The target is excinuclease ABC subunit C from bacteria.

Target sequence: MITQMQEKQIRSGSIAGWWVYLLRLKDNSLYCGITNDPERRLKQHNQGTASRYTRTRLPAQMVFKAPCPDRPAALKLEKQIKGLKKIQKEIMVKSGRLPTFLSEAK

Starting binder sequence: MSRAERLAAEALKKAVEAAEEVKKEKLSAEEKIKKLRRILWKLEDEIMDALADEYTESELDYILLPAYDVVFDILEKFKEEAEEEEAAANQ

Here is the predicted structure of the unmutated complex.
Amino acid sequence: MITQMQEKQIRSGSIAGWWVYLLRLKDNSLYCGITNDPERRLKQHNQGTASRYTRTRLPAQMVFKAPCPDRPAALKLEKQIKGLKKIQKEIMVKSGRLPTFLSEAK
Amino acid sequence: MSRAERLAAEALKKAVEAAEEVKKEKLSAEEKIKKLRRILWKLEDEIMDALADEYTESELDYILLPAYDVVFDILEKFKEEAEEEEAAANQ
Repeated sequence: MITQMQEKQIRSGSIAGWWVYLLRLKDNSLYCGITNDPERRLKQHNQGTASRYTRTRLPAQMVFKAPCPDRPAALKLEKQIKGLKKIQKEIMVKSGRLPTFLSEAK
Repeated sequence: MSRAERLAAEALKKAVEAAEEVKKEKLSAEEKIKKLRRILWKLEDEIMDALADEYTESELDYILLPAYDVVFDILEKFKEEAEEEEAAANQ
């Protein structure tokens, strides 16, 4: 019963929008990308059919994700995250939250 | 943009053709899957190398996201068919 409600909520959020995510790669680096389906995208990466960069650094683990309202918003946030220092990205992973200045940006 | 989209579409057509050709070979399912994956990697490398002067890797991931979805479906369907064909042969 509760599991079905949780699955519906996850599916609804996944269907409604886009996500920015971070992968932890085998070499301990972080890879930032966007997707409309994080579970599917992680499978793509781990099958080696998603990105030339990640396919040589598998396995990958998704260690952060944040919802975005649409694809342009996800792309903008992705560029901002890629511009962060590694320590800032590591803080995001540990906290599970975007930096305050990114989460309030339009 | 049209160049990246055109190259992606051409590569996807080649991926479908490669899947049909590898399917016909006298190989185990595991060998077929490995061979198709290598072909798909080569197609991706060709696109990335052709567009490297125009786009960053991040930009290409964005542009190619729909193509990666199609490649995923091609490979998943191919795996299912190869494994089913091998399993049927063992019955």

All structures and binding effects described here are computed predictions, not measurements.

## Design 1: positions 41 and 75

Mutating the binder's tryptophan 41 to tyrosine and leucine 75 to valine would probably improve binding. In helix 2, Tyr41 preserves tryptophan's hydrogen bond to the target's Gly48 backbone and its packing on Arg55, though not its backbone bond to Arg55. In helix 3, Val75 settles against the target's Gln47, which leucine only grazed. Binder Asp61 also picks up target Ser51, perhaps offsetting salt bridges lost elsewhere. Both mutations are kept.

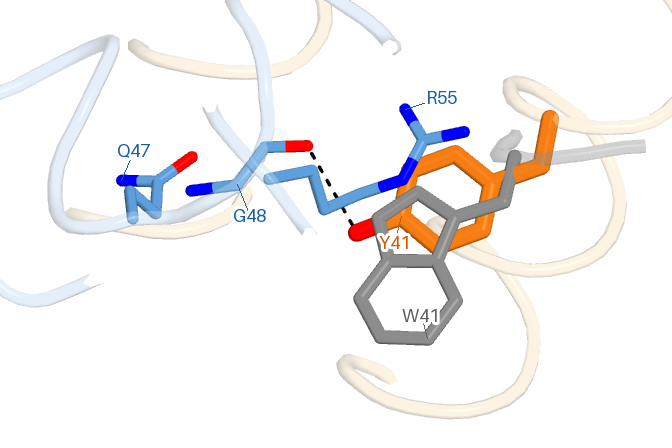
Tryptophan 41 to tyrosine, with the old side chain in gray, the new in orange, and target Gln47, Gly48 and Arg55 in blue. In every panel, a dashed line is a polar contact in that particular model; the text goes by what most predictions agree on, which may be fewer bonds.

## Design 2: positions 61 and 72

With aspartate 61 to glutamate and phenylalanine 72 to leucine, the binder is predicted to perform far worse than the best design so far. Glu61 adds a salt bridge to target Arg41, and Leu72 still lies against target Arg40, Lys43, Gln44 and Gln47. However, the pose shifts, and binder Val75 and Glu76 lose hold of Gln47. Leucine may cover these long side chains less well than a flat ring does.

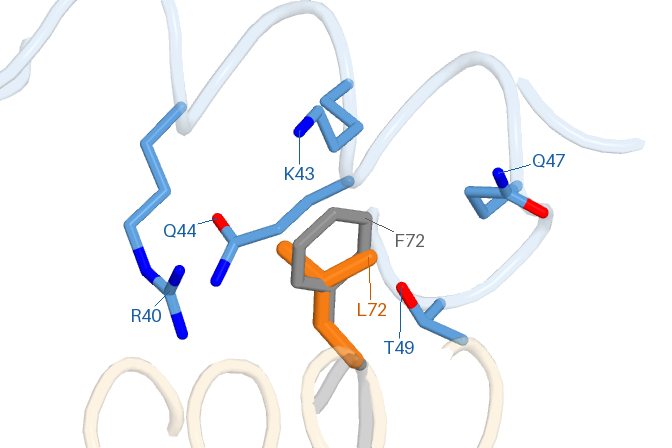
Phenylalanine 72 to leucine beside target Arg40, Lys43, Gln44 and Gln47, with the old binder laid onto the new pose.

## Design 3: positions 41 and 75

If we introduce tyrosine 41 to leucine and valine 75 to isoleucine, we expect much looser binding. The binder has no reliable placement on the target. Leucine's side chain cannot hydrogen-bond to the target's Gly48 backbone and offers no ring to Arg55, a plausible cause, although the bulkier Ile75 arrives with it.

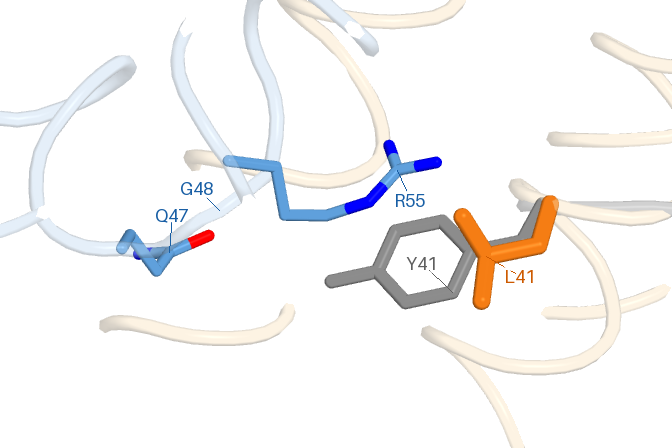
Tyrosine 41 to leucine, laid onto the earlier pose near target Gln47, Gly48 and Arg55.

## Design 4: positions 48, 56 and 65

The variant with methionine 48 to phenylalanine, threonine 56 to serine and leucine 65 to aspartate probably binds the target better. Phe48 takes over methionine's packing on target Arg52, and aromatic rings generally pair well with arginine. Leu65 hardly reached target Arg41, whereas Asp65 forms a salt bridge with it. Loop position 56 has no lasting target contact either way. The mutations share the credit, and all are carried forward.

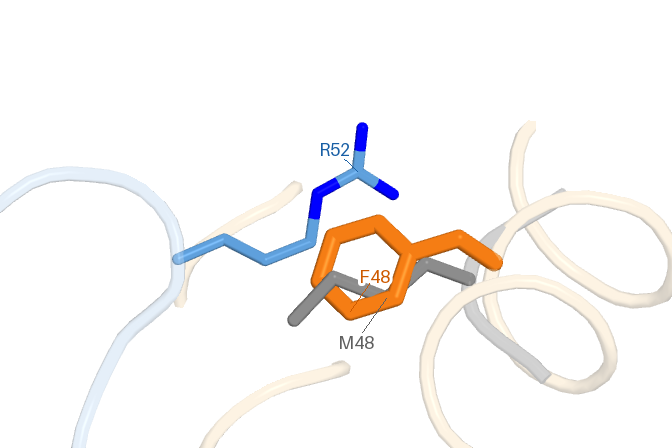
Methionine 48 to phenylalanine next to target Arg52.

## Design 5: positions 72 and 76

If phenylalanine 72 to methionine and glutamate 76 to isoleucine go ahead, the best design so far is expected to remain much the better binder. Met72 touches the same target patch as the ring did, but is more flexible. Ile76 cannot make glutamate's hydrogen bond to target Gln47, and binder Tyr62 loses its bond to the target's Ile34 backbone. Either mutation could be responsible.

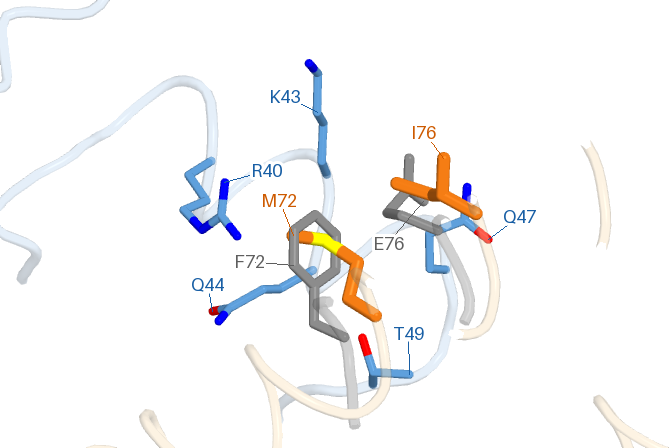
Phenylalanine 72 to methionine and glutamate 76 to isoleucine, with target Arg40, Lys43, Gln44 and Gln47.

## Design 6: positions 58, 65 and 72

The predicted effect on affinity of serine 58 to leucine, aspartate 65 to tyrosine and phenylalanine 72 to lysine is strongly detrimental. No dependable complex emerges. The mutations remove the groups that hydrogen-bond to target Lys82 and pair with target Arg41, and they add positive charge where target Arg40 and Lys43 would likely repel it.

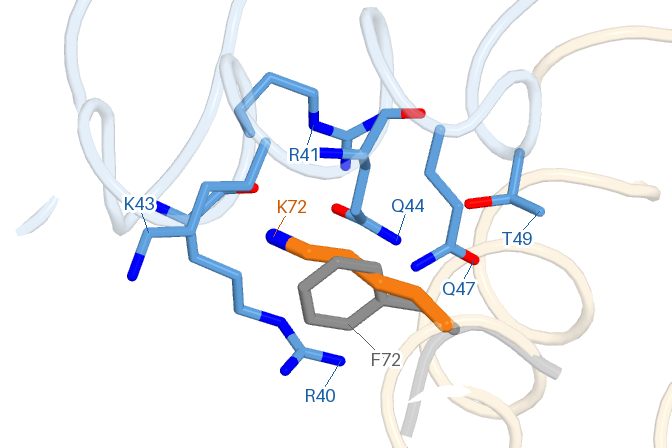
Phenylalanine 72 to lysine, laid onto the earlier pose near target Arg40, Lys43, Gln44 and Gln47.

## Design 7: positions 57, 72 and 75

Changing glutamate 57 to histidine, phenylalanine 72 to leucine and valine 75 to histidine would probably compromise binding severely. The binder's position becomes uncertain. Glu57 only brushed target Arg52 and Tyr53, so the likelier cause is replacing Phe72 and Val75, which both rest on target Gln47.

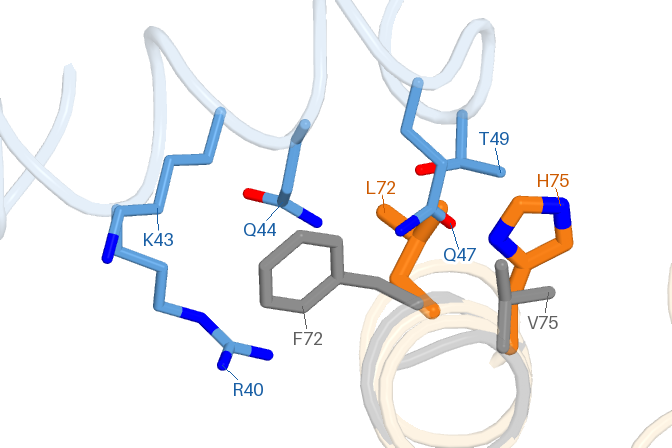
Phenylalanine 72 to leucine and valine 75 to histidine, laid onto the earlier pose near target Arg40, Gln44 and Gln47.

## Design 8: positions 62, 72 and 79

The variant carrying tyrosine 62 to methionine, phenylalanine 72 to glutamine and lysine 79 to asparagine is modelled as far weaker than the best design so far. It finds no convincing pose. Tyr62 had packed on target Ile34, Leu75 and Glu78 while hydrogen-bonding to Glu78 and the Ile34 backbone. Losing it along with Phe72 plausibly loosens helix 3 at separate points, whereas Lys79 had little contact to lose.

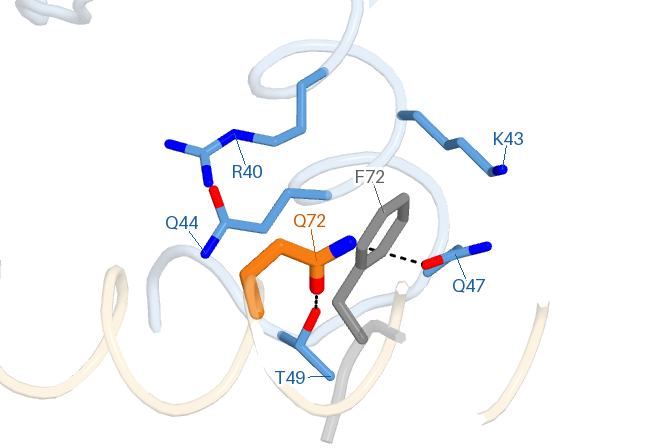
Phenylalanine 72 to glutamine, with target Arg40, Lys43, Gln44 and Gln47.

## Design 9: positions 61, 62 and 72

With aspartate 61 to asparagine, tyrosine 62 to phenylalanine and phenylalanine 72 to glutamate, we should see much looser binding. No trustworthy pose remains. Asparagine could in principle keep aspartate's hydrogen bond to target Ser51, but Phe62 lacks tyrosine's hydrogen-bonding hydroxyl. Glu72 complements the charge of target Arg40 and Lys43, yet that appears insufficient in this combination.

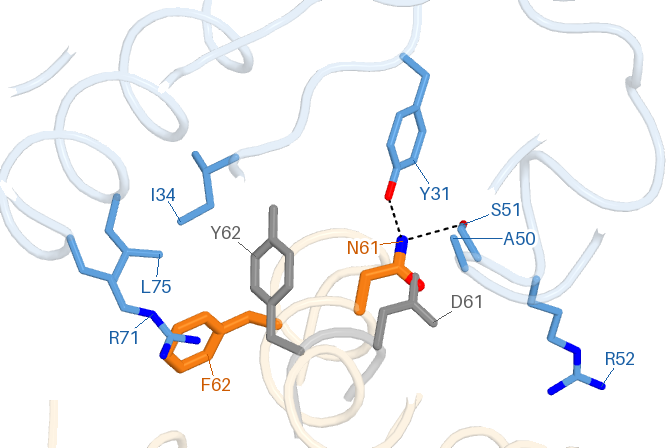
Tyrosine 62 to phenylalanine and aspartate 61 to asparagine, with target Ile34, Ser51, Arg71 and Leu75.

## Design 10: positions 71, 72 and 75

A binder with valine 71 to isoleucine, phenylalanine 72 to proline and valine 75 to alanine probably binds far worse. Its placement on the target is unresolved. Val71 was only marginally involved, but Pro72 removes the ring and may kink helix 3, while Ala75 offers target Gln47 less surface.

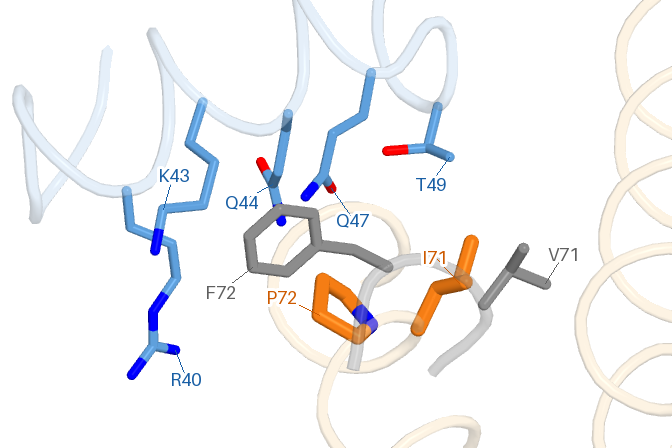
Phenylalanine 72 to proline and valine 71 to isoleucine, with target Arg40, Gln44, Gln47 and Thr49.

## Design 11: positions 48, 68 and 69

If phenylalanine 48 to tryptophan, tyrosine 68 to methionine and aspartate 69 to proline go ahead, the best design so far should stay far ahead in predicted binding. The variant has no reliable pose. Proline cannot reproduce Asp69's salt bridge to target Arg40 or hydrogen bond to Gln44, and it strains helices. Tyr68's ring also leaves target Thr49 and Ala50, so the larger ring facing target Arg52 cannot be judged separately.

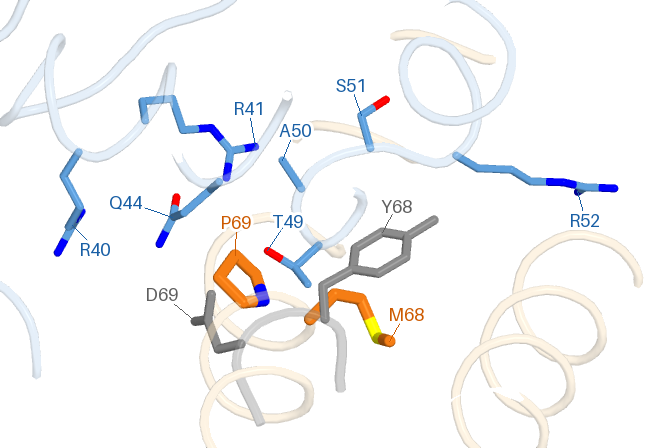
Tyrosine 68 to methionine and aspartate 69 to proline, with target Arg40, Gln44, Thr49 and Ala50.

## Design 12: positions 29 and 60

For alanine 29 to glycine and leucine 60 to isoleucine, the computed effect on affinity is beneficial. Neither position, in helices 2 and 3 respectively, touches the target consistently before or after, so the contacts do not explain the gain. Both mutations join the best design so far.

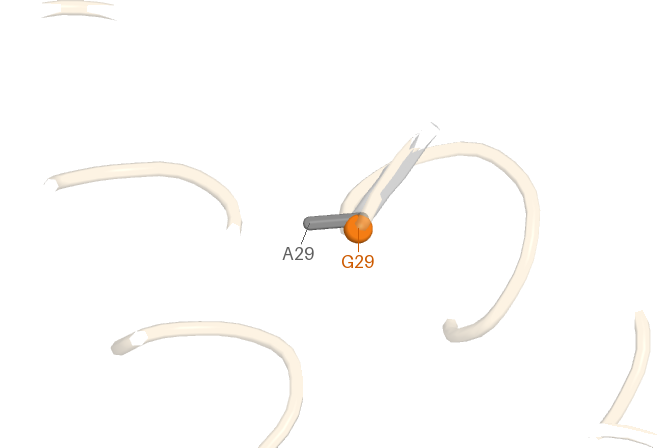
Alanine 29 to glycine, with no target residue close enough to be drawn.

## Design 13: positions 44, 48 and 68

Mutating glutamate 44 to arginine, phenylalanine 48 to leucine and tyrosine 68 to asparagine would probably weaken binding greatly. No credible complex is found. Glu44 had packed on target Arg52 and formed a salt bridge with Arg55, so arginine here likely turns attraction into repulsion. The rings against target Arg52, Thr49 and Ala50 disappear as well.

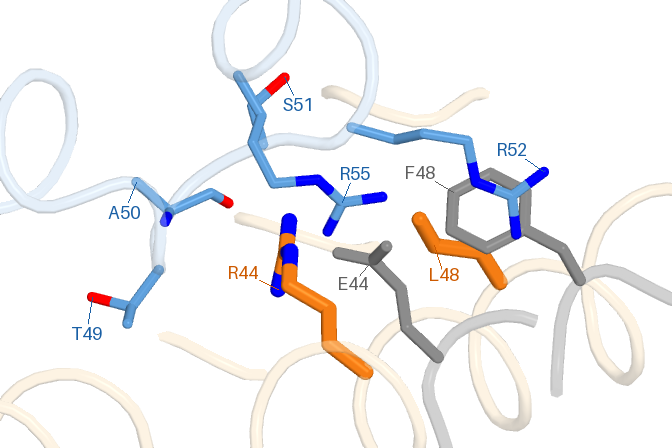
Glutamate 44 to arginine and phenylalanine 48 to leucine, with target Arg52 and Arg55.

## Design 14: positions 44 and 57

The glutamate 44 to tyrosine and glutamate 57 to valine variant is predicted to fall far short of the best design so far. Tyr44 gives up the salt bridge and only skims target Thr49 and Arg55, while binder Tyr62 loses its hydrogen bonds. Val57 gains packing on target Tyr53, and binder Asp45 and Asp49 gain salt bridges to target Arg55 and Arg52, but these apparently do not compensate.

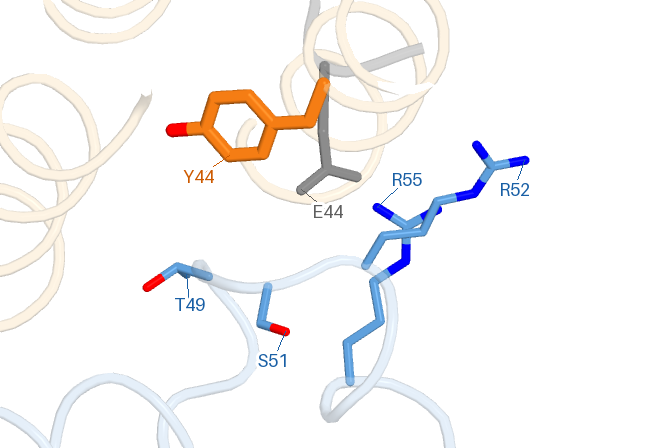
Glutamate 44 to tyrosine, with target Thr49, Arg52 and Arg55.

## Design 15: positions 43, 57 and 75

If we introduce leucine 43 to isoleucine, glutamate 57 to proline and valine 75 to isoleucine, we expect tighter binding. Ile75 stays against target Gln47, while Ile43 and Pro57 make no lasting target contact. Elsewhere, binder Leu40 packs on target Thr49 and binder Glu44 adds a salt bridge to target Arg52. Proline may fit because helix 3 begins here. All are kept, and the tolerance of Ile75 points to Leu41 as the likelier problem in design 3.

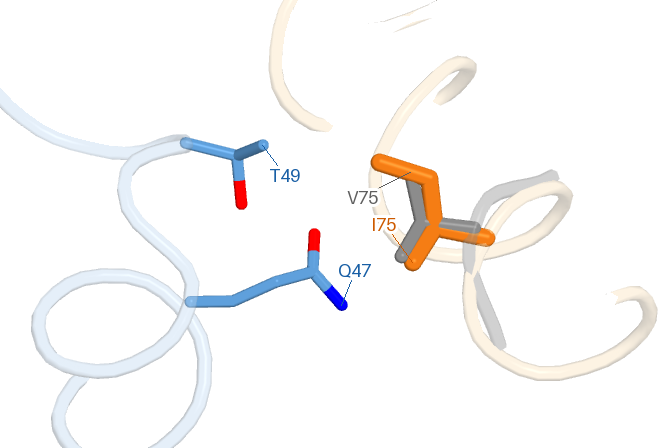
Valine 75 to isoleucine beside target Gln47 and Thr49.

## Design 16: positions 40, 69 and 72

The variant with leucine 40 to arginine, aspartate 69 to glutamate and phenylalanine 72 to glutamine probably binds much worse. Its pose cannot be established. The residue packing on target Thr49 becomes positively charged near an arginine-rich surface, the acid serving target Arg40 and Gln44 grows longer, and the Phe72 ring is gone. Any of these could contribute.

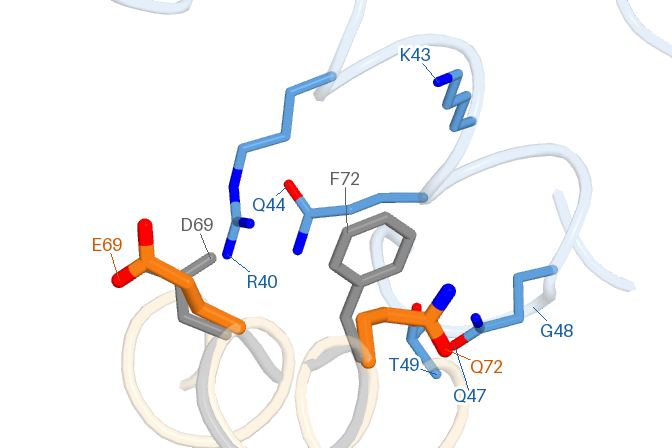
Phenylalanine 72 to glutamine and aspartate 69 to glutamate, laid onto the earlier pose near target Arg40, Lys43 and Gln44.

## Design 17: positions 62, 68 and 69

Should tyrosine 62 to tryptophan, tyrosine 68 to histidine and aspartate 69 to valine go ahead, the best design so far is expected to bind far better than the variant. Trp62, perhaps too bulky for tyrosine's site, moves to target Trp18 and Thr35 and forfeits the hydrogen bonds. His68 still rests on target Thr49 and Ala50. Val69 merely packs on target Arg40, without the salt bridge or the bond to Gln44.

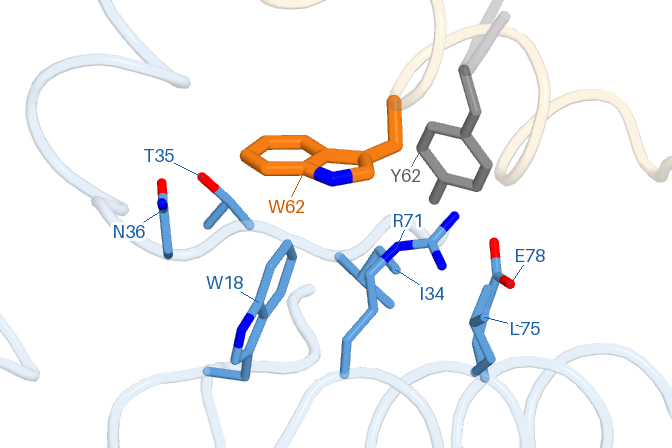
Tyrosine 62 to tryptophan, with target Trp18, Ile34, Thr35, Leu75 and Glu78.

## Design 18: positions 58 and 62

The modelled effect on affinity of serine 58 to glycine and tyrosine 62 to methionine is detrimental. Glycine drops the hydrogen bond to target Lys82, and Met62 makes only glancing contact with target Ile34, Leu75 and Glu78. A flexible, nonpolar chain seems a poor substitute for tyrosine at this partly polar site.

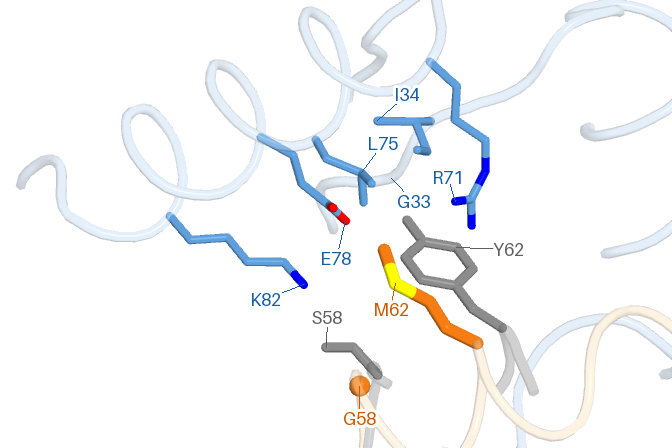
Tyrosine 62 to methionine and serine 58 to glycine, with target Ile34, Leu75, Glu78 and Lys82.

## Design 19: positions 62 and 71

Changing tyrosine 62 to asparagine and valine 71 to glutamine would probably weaken binding. Asn62 retains a hydrogen bond to target Glu78 but loses the packing and the bond to the Ile34 backbone, suggesting that polarity alone is not enough. Gln71 gives up valine's faint contact with target Gln47 and Thr49, and binder Tyr41 loses its bond to target Gly48.

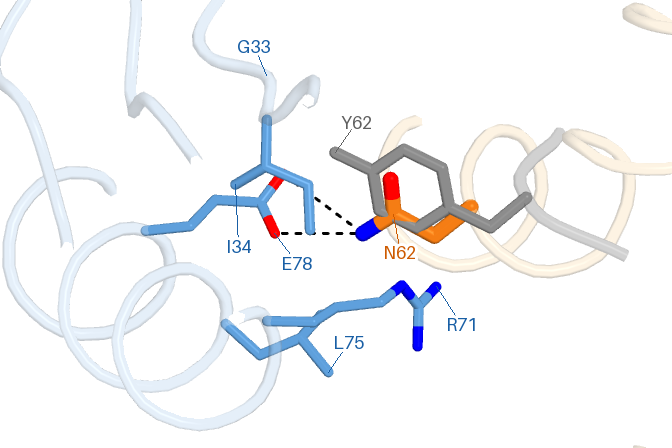
Tyrosine 62 to asparagine, with target Ile34, Leu75 and Glu78.

## What the target favors

The best overall is design 15, which includes the mutations retained from designs 1, 4 and 12. It has a confidently modelled interface and is predicted to bind far better than the starting binder.

Final binder sequence: MSRAERLAAEALKKAVEAAEEVKKEKLSGEEKIKKLRRILYKIEDEIFDALADEYSPSEIDYILDPAYDVVFDIIEKFKEEAEEEEAAANQ

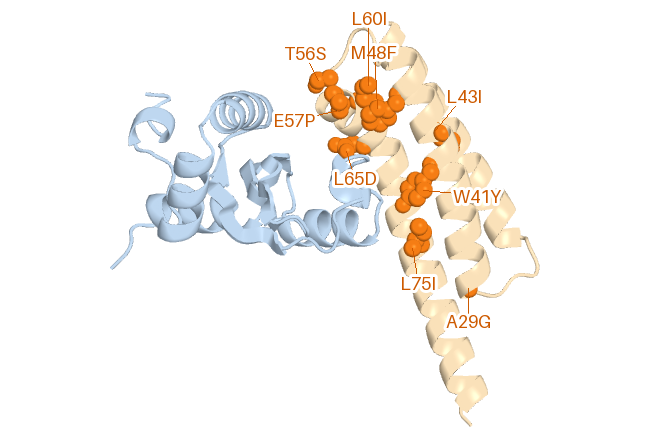
The final complex, with the target in pale blue, the binder in pale orange and side chains that differ from the start as orange spheres.

The predictions favor aromatic rings supported by acidic side chains, though mutations always came in groups and individual roles are inferred. In binder helix 3, Phe72 covers target Arg40, Lys43, Gln44 and Gln47, and Tyr62 combines packing with hydrogen bonding around target Ile34, Leu75 and Glu78. Every design replacing either fares worse. Binder Tyr68 rests on target Thr49 and Ala50, and a branched hydrophobic residue at 75 suits target Gln47. In helix 2, tyrosine is favored at 41, facing target Gly48 and Arg55, and phenylalanine at 48, against target Arg52.

The target's arginines call for acids: binder Glu44 and Asp45 near Arg52 and Arg55, Asp65 at Arg41, and Asp69 and Asp73 at Arg40. Binder Ser58, Asp61 and Glu76 supply hydrogen bonds to target Lys82, Ser51 and Gln47, respectively. The predictions argue against trading away the rings at 62 and 72, removing the acids at 44 and 69, adding positive charge opposite the arginines, or putting proline in the middle of helix 3.